User: The target is exodeoxyribonuclease 7 small subunit, from Actinomycetes.

Target sequence: MTNAGTDDANADVREFGYERARDELVNVVKMLEQGGLDLDDSLQLWERGEALAQRCEEHLAGARERVEQALSLTDDEDEDDEYEDEDED

Starting minibinder: KKKKKKKKKKKKKKKDEKEEIIEELIEYADVAGLMEALADIILRRIKEKIDKDDDDDDDDGDDLEKIIKKIEKRMKEARAPFKKIRKILKKLS

Predicted complex (target, then binder):
């Protein structure tokens, strides 16, 4: 790996799947919780954590939309109270 | 006369939708919680550094303030839906 100059250390995050990005995000949080890092290292971890969180949110884009729809559903109160249970055996 | 063999296709209407929403909200809340924790930790570290460092370099102070504002904005974005998600989860439970 050569020196890039314009540090793209977080470019690899774009290749992560949800589980990998989440695991790495957890690691970043743990490293910051431990303390002992100087401010520069902490800020680098923050930037990496933000990229990882964005990656996770890209995988969960449907969840964000469903939250917005669910909020609309609770306001709308369009509730079908009809429970037709066809699960009989 | 013979009854047709029924393909058991569980077609739940509202209950299945609610459970799927709950599962997705839990995953979303998990990520939002990690992001919020991350922002809280880094903000605390930065503010402790500023308090401890009474020699505030002009370079350092300006950059840190911009970074703090970015982090606070990101944390606000993570918190806004989290409050609504918690309200929905409470209603569904």
């Amino acid at each position: 790996m050569t020196n890039a100059g314009t540090d793209d250390a977080n470019a690899d995050v774009r290749e992560f799947g949800y589980e990998r990005a989440r695991d790495e995000l957890v690691n970043v949080v743990k490293m910051l919780e431990q303390g002992g890092l100087d401010l520069d290292d902490s800020l680098q971890l923050w930037e990496r954590g933000e990229a990882l969180a964005q990656r996770c949110e890209e995988h969960l884009a449907g969840a964000r939309e469903r939250v917005e729809q669910a909020l609309s559903l609770t306001d709308d109160e369009d509730e079908d109270d009809e429970y037709e249970d066809e699960d009989e055996d | 006369k013979k009854k047709k063999k029924k393909k058991k296709k569980k077609k739940k209407k509202k209950k299945d939708e609610k459970e799927e929403i709950i599962e997705e909200l839990i995953e979303y809340a998990d990520v939002a919680g990690l992001m919020e924790a991350l922002a809280d930790i880094i903000l605390r570290r930065i503010k402790e550094k500023i308090d401890k460092d009474d020699d505030d370099d002009d370079d350092d102070g300006d950059d840190l303030e911009k970074i703090i504002k970015k982090i606070e904005k990101r944390m606000k974005e993570a918190r806004a839906p989290f409050k609504k998600i918690r309200k929905i989860l409470k209603k569904l439970s």

Every structure and outcome here is a prediction, and none rests on a binding measurement.

With this binder as the template, what comes of changing its Lys14 to Arg, Lys15 to Leu and Arg74 to His?

Advisor: The combination is predicted to be very harmful, leaving no reliable binding pose. Binder Arg74 originally lies against target Trp46 and forms salt bridges with target Glu50 and Glu57, while neither lysine has a lasting contact. The shorter, mostly uncharged histidine is therefore the likeliest cause.

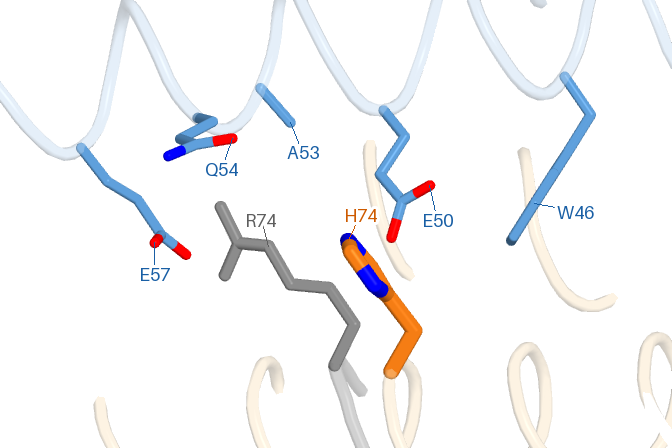
Arg74 to His, with the old side chain gray, the new one orange, and target residues including Trp46, Glu50 and Glu57 blue. Only one of the repeated predictions is pictured each time, with dashes for its possible hydrogen bonds; the text counts only contacts that most of the models share.

User: What about Tyr28 to Ile, Leu38 to Asp and Ile71 to Phe?

Advisor: This candidate is computed to be strongly unfavorable and cannot be placed with confidence. Binder Leu38 sits among target Val29, Leu32, Trp46 and Gly49, a nonpolar patch where burying a charge is probably costly. Ile28 also lacks the hydroxyl of the template's tyrosine, a residue that hydrogen-bonds to target Arg64.

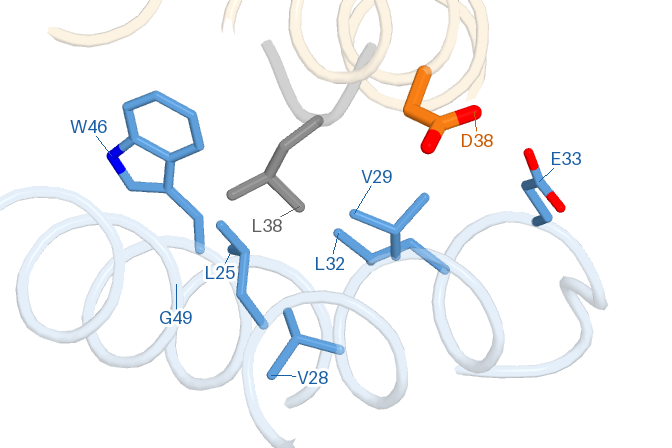
Leu38 to Asp, overlaid on the earlier pose, near target Val29, Leu32 and Trp46.

User: And Glu24 to Lys, Glu27 to Val and Leu64 to Arg?

Advisor: Together they are predicted to be harmful, and the pose is uncertain. Lys24 reverses a charge that pairs with target Arg66, and Arg64 replaces a binder leucine resting on target Leu39. Either could contribute.

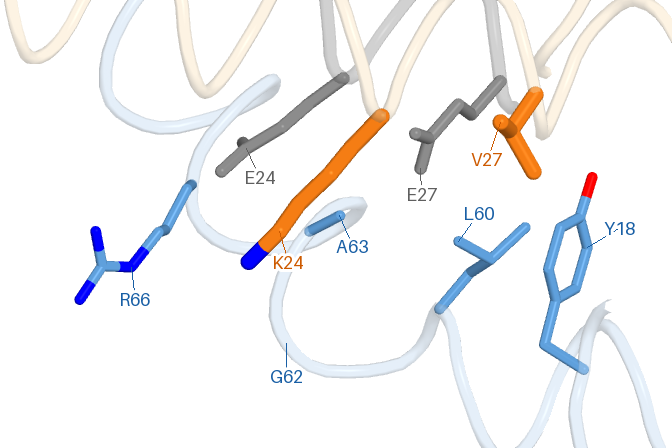
Glu24 to Lys and Glu27 to Val, with target Tyr18, Leu60 and Arg66.

User: How do Lys14 to Asp, Ile21 to Thr and Glu24 to Asp fare?

Advisor: They are predicted to be harmless but bring no gain, so the template stays. Binder Thr21 still meets target Arg66. Binder Asp24 keeps target Ala63 but loses the Arg66 salt bridge, suggesting that bridge is dispensable.

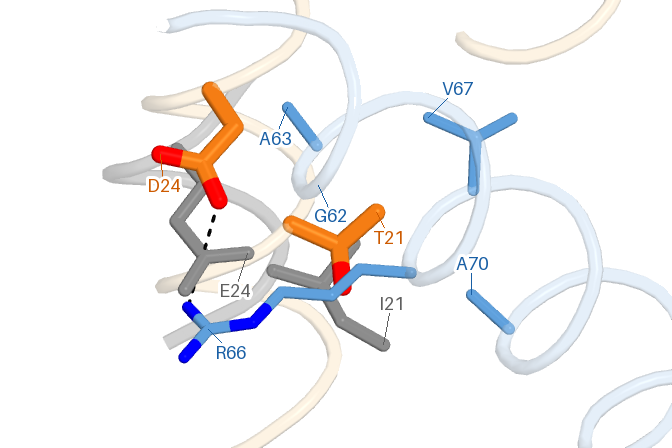
Glu24 to Asp and Ile21 to Thr, near target Ala63 and Arg66.

User: What happens with Leu38 to Met and Pro81 to His?

Advisor: The pair is computed to be favorable, and this candidate becomes the template. Met38, in the binder's first helix, keeps leucine's partners and adds target Leu25 and Val28; its longer, flexible chain may fill the patch better. His81, in the third helix, only grazes target Arg64, though removing a helical proline could also help.

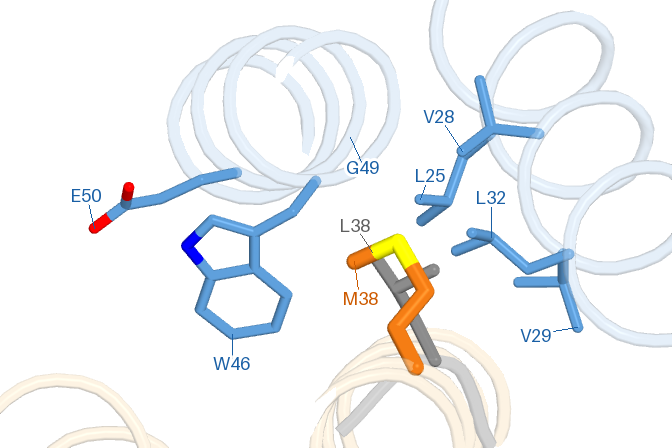
Leu38 to Met among target Leu25, Val28, Val29, Leu32 and Trp46.

User: How about Glu27 to Asn, Ile46 to Met and Ile71 to Leu?

Advisor: These are computed to be unfavorable. Binder Asn27 gains target Leu60, and binder Met46 settles against target Leu39 and Leu43. However, binder Ile42 trades target Ser42 and Leu43 for Leu32, and Met38 loses target Val29. The new contacts may come at the expense of better ones.

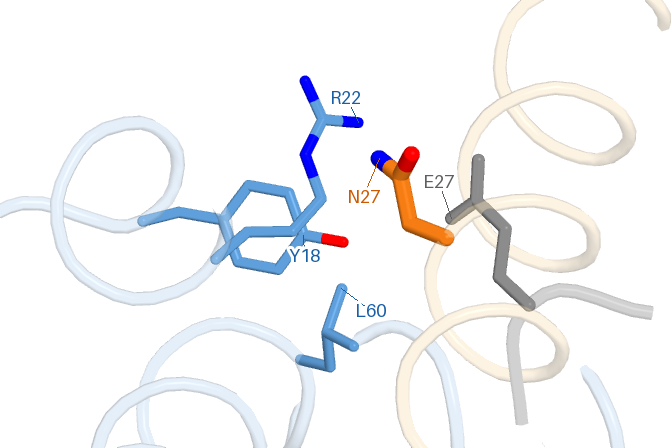
Glu27 to Asn beside target Tyr18, Arg22 and Leu60.

User: What of Val31 to Phe, Met38 to Leu and Ile42 to Lys?

Advisor: This set is predicted to be very harmful, with no dependable pose. Leucine at binder position 38 supports a pose in the starting design, so suspicion falls more on the others. Lys42 brings charge toward target Leu43 and Trp46, and Phe31 may crowd target Cys56.

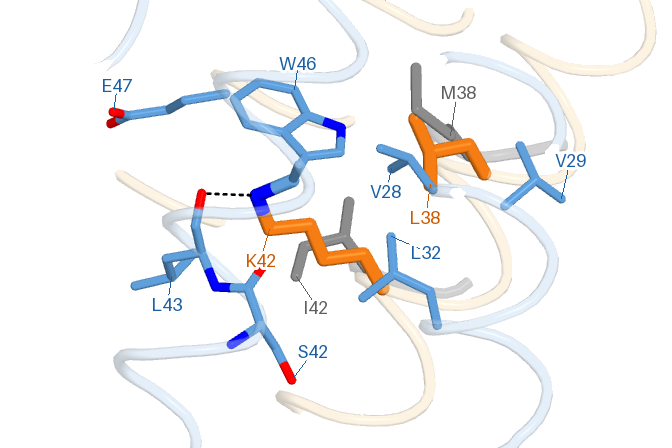
Met38 to Leu and Ile42 to Lys, with target Leu32, Leu43 and Trp46.

User: And Val31 to Ile, Met35 to Arg and Ile46 to Val?

Advisor: Predicted to be helpful as a group, all three enter the template. Binder Ile31 reaches beyond target Cys56 to Leu25 and Ala53. Binder Arg35 gives up methionine's contact with target Trp46 but forms salt bridges with target Glu50 and Glu57. Fuller packing and matched charges are plausible reasons, while binder position 46 remains peripheral.

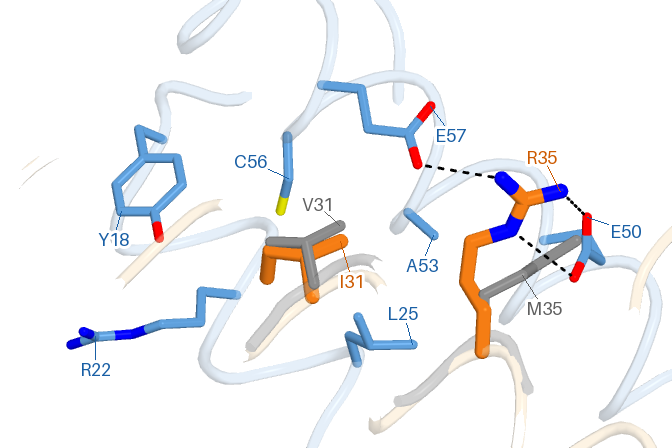
Val31 to Ile and Met35 to Arg, with target Leu25, Glu50, Cys56 and Glu57.

User: What do Glu24 to Tyr and Arg45 to Ile do?

Advisor: Their effect is computed to be neutral, and neither is kept. Binder Tyr24 exchanges the salt bridge to target Arg66 for contact with target Leu60, and binder Ile45 rests on target Ser42, which arginine only brushes.

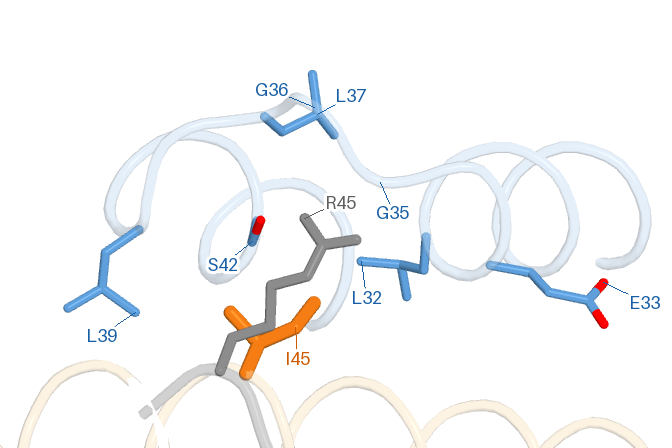
Arg45 to Ile near target Leu37, Leu39 and Ser42.

User: What about Glu24 to Ile with Tyr28 to Met?

Advisor: This candidate is computed to be favorable and takes over as the template. Binder Ile24 drops the salt bridge and lies against target Leu60, Ala63 and Arg64. Binder Met28 keeps target Leu60 and swaps Glu57 for Ala61 and Arg64. This stretch seems to suit nonpolar side chains. Binder Glu17 and Glu20 also gain contact with target Val67.

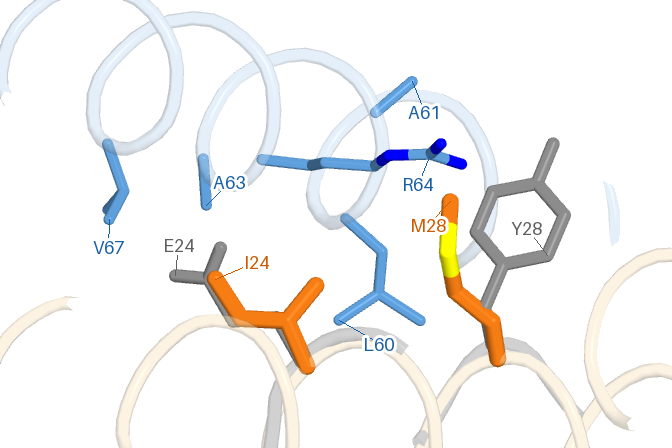
Glu24 to Ile and Tyr28 to Met, with the old binder overlaid on the new pose, near target Leu60, Ala63 and Arg64.

User: And Lys11 to Glu with Lys70 to Glu?

Advisor: The pair is predicted to be harmless, leaving the template unchanged. Binder position 11 stays clear of the target. Position 70 loses its salt bridge to target Glu47 and most of its contact with target Trp46, so these appear to matter little.

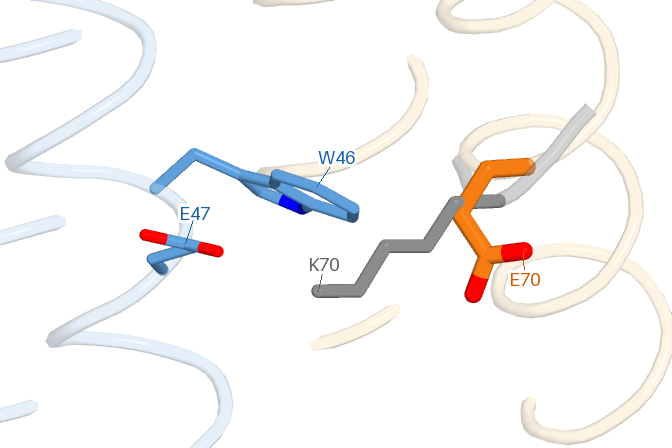
Lys70 to Glu beside target Trp46 and Glu47.

User: How do Lys10 to Pro and Ile31 to Arg turn out?

Advisor: They are computed to be highly unfavorable. Binder Arg31 leaves target Leu25, Ala53 and Glu57 for Tyr18 and Leu60. The pose shifts, and binder Glu17 and Glu20 lose target Val67. A long charged chain probably fits this site poorly, though proline may also disturb the first helix.

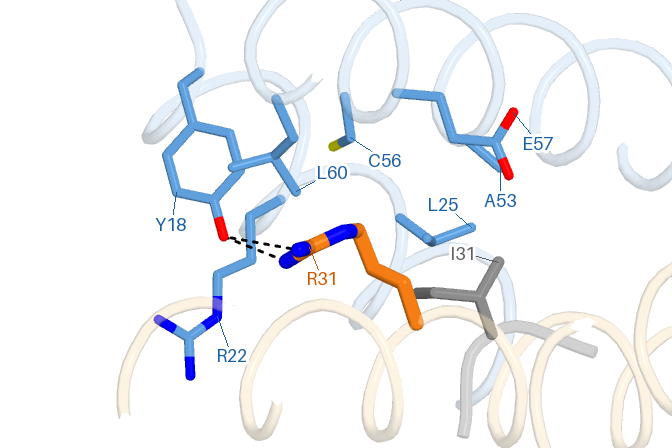
Ile31 to Arg among target Tyr18, Leu25, Cys56 and Leu60.

User: What follows from Lys3 to His and Glu17 to Thr?

Advisor: Essentially no change is predicted, so the template stands. Binder Thr17 retains target Leu71 but not Val67, and binder position 3 loses only a glancing contact with target Asp87.

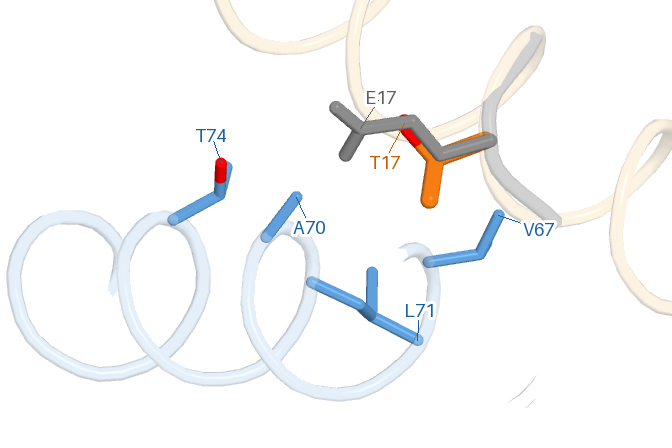
Glu17 to Thr near target Val67 and Leu71.

User: And from Lys18 to Arg and Glu27 to Gln?

Advisor: These replacements are predicted to be harmless, and are not adopted. Binder Gln27 preserves the hydrogen bond to target Tyr18 and the contact with target Leu60, which may matter more than the lost salt bridge to target Arg22. Binder Arg18 finds no lasting partner.

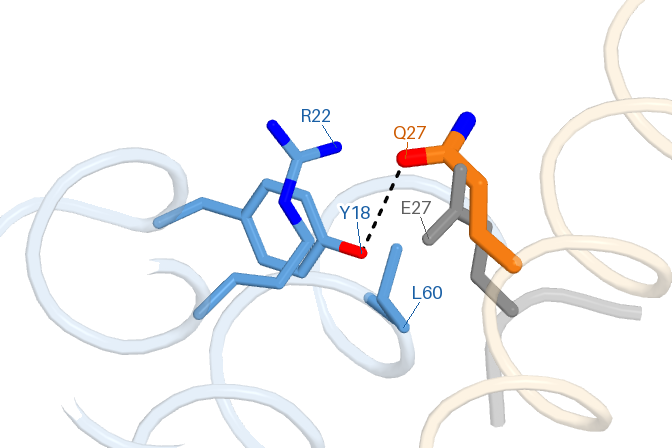
Glu27 to Gln with target Tyr18, Arg22 and Leu60.

User: What about Lys18 to Arg, Ile21 to Val and Ala39 to Val?

Advisor: That combination is computed to be strongly unfavorable. Binder Val21 loses target Glu68, Val39 presses on target Trp46, and binder Glu17 and Met28 lose target Val67 and Ala61, respectively. Since Arg18 is tolerated in the previous candidate, the valines are likelier causes, but these modest shifts do not fully explain so large an effect.

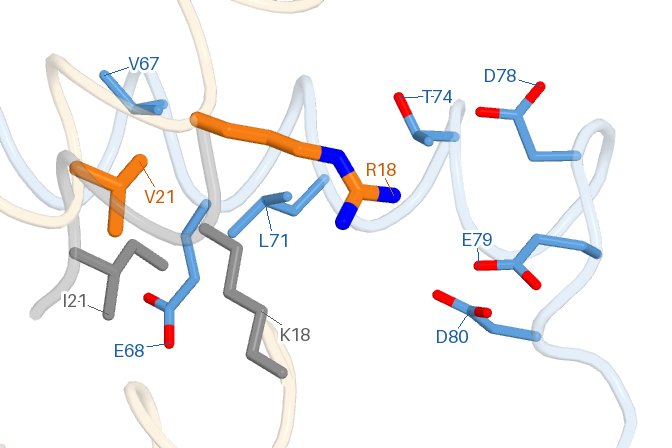
Ile21 to Val and Lys18 to Arg, near target Val67, Glu68 and Leu71.

User: How about Glu17 to Leu, Asp40 to Ser and Asp60 to Glu?

Advisor: The set is predicted to be helpful and is carried into the template. Binder Leu17 covers target Val67, Ala70 and Leu71, a nonpolar surface that plausibly prefers leucine. Binder Lys10 also gains a hydrogen bond to the backbone of target Glu77 and a salt bridge with target Asp78. The other replacements make no steady contact, but could act indirectly.

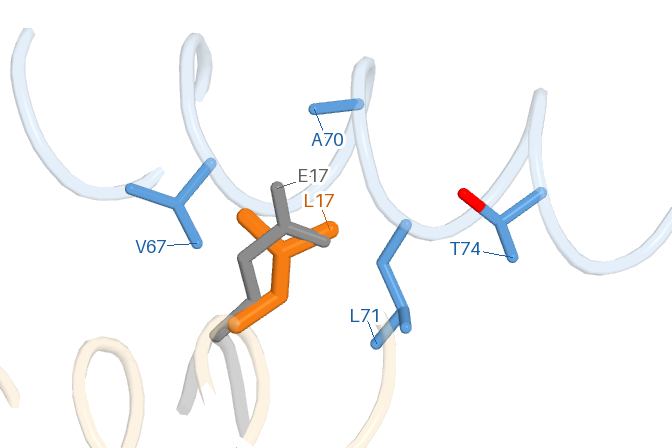
Glu17 to Leu beside target Val67, Ala70 and Leu71.

User: What happens with Leu25 to Lys and Glu27 to Val?

Advisor: They are predicted to be very harmful. Binder Lys25 puts a positive charge near target Arg64, and binder Val27 cannot keep the hydrogen bond to target Tyr18; both may contribute. Binder Met28 and Ile42 also lose target Arg64 and Leu43, respectively.

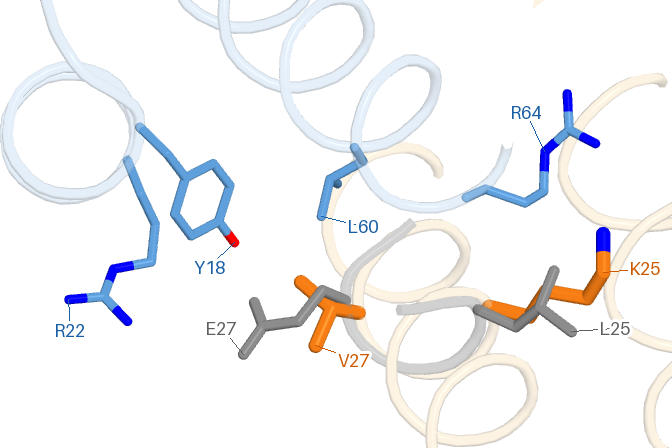
Glu27 to Val and Leu25 to Lys, with target Tyr18, Leu60 and Arg64.

User: And Lys3 to Arg, Leu34 to Ile and Arg74 to Lys?

Advisor: This candidate is computed to be neutral, so the template holds. Binder Arg3 loses target Glu84, and Ile34 loses target Val29. Binder Lys74 maintains contact with target Trp46 and the salt bridge to target Glu50, suggesting either long positive side chain serves.

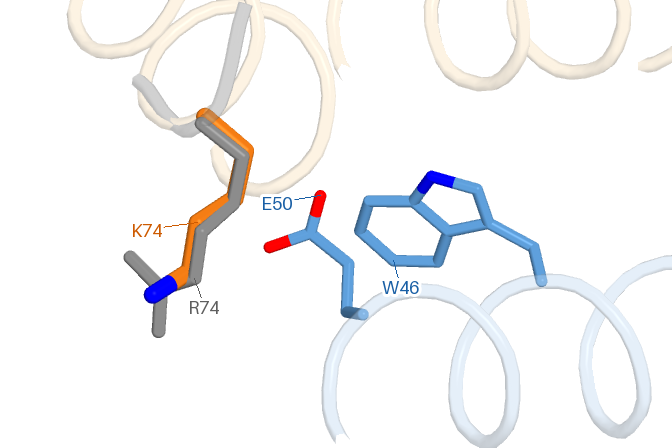
Arg74 to Lys near target Trp46 and Glu50.

User: Which design is best overall, and what does this target want?

Advisor: The current template is predicted to be far better than the start. It carries Glu17 to Leu, Glu24 to Ile, Tyr28 to Met, Val31 to Ile, Met35 to Arg, Leu38 to Met, Asp40 to Ser, Ile46 to Val, Asp60 to Glu and Pro81 to His.

Final sequence: KKKKKKKKKKKKKKKDLKEEIIEILIEMADIAGLREAMASIILRRVKEKIDKDDDDDDDEGDDLEKIIKKIEKRMKEARAHFKKIRKILKKLS

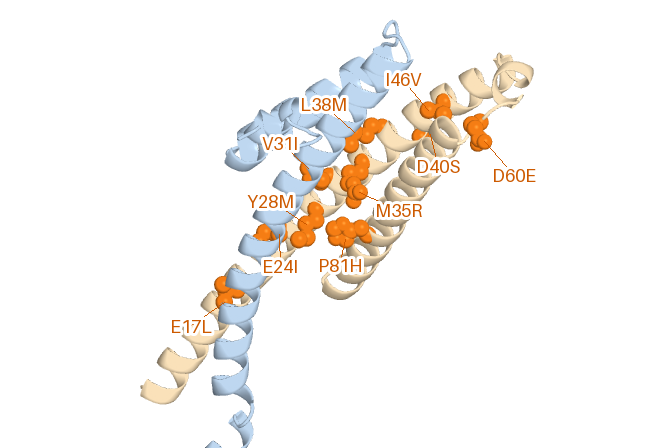
The final complex, with the target pale blue, the binder pale orange and side chains that differ from the start as orange spheres.

Because replacements come in groups, individual preferences are inferred. The predictions favor a nonpolar stripe along the binder's first helix: Leu17 and Ile21 by target Val67, Ile24 and Met28 by target Leu60, Ile31 and Leu34 by target Leu25, and Met38 and Ile42 by target Trp46. They also favor positive side chains at binder positions 35 and 74, facing target Glu50, and Glu or Gln at 27 to hydrogen-bond with target Tyr18.

They disfavor charge at binder positions 31, 38 and 42, a positive residue at 25 near target Arg64, valine at 27, and possibly valine at 21 or 39. Salt bridges from binder positions 24, 27 and 70 appear expendable.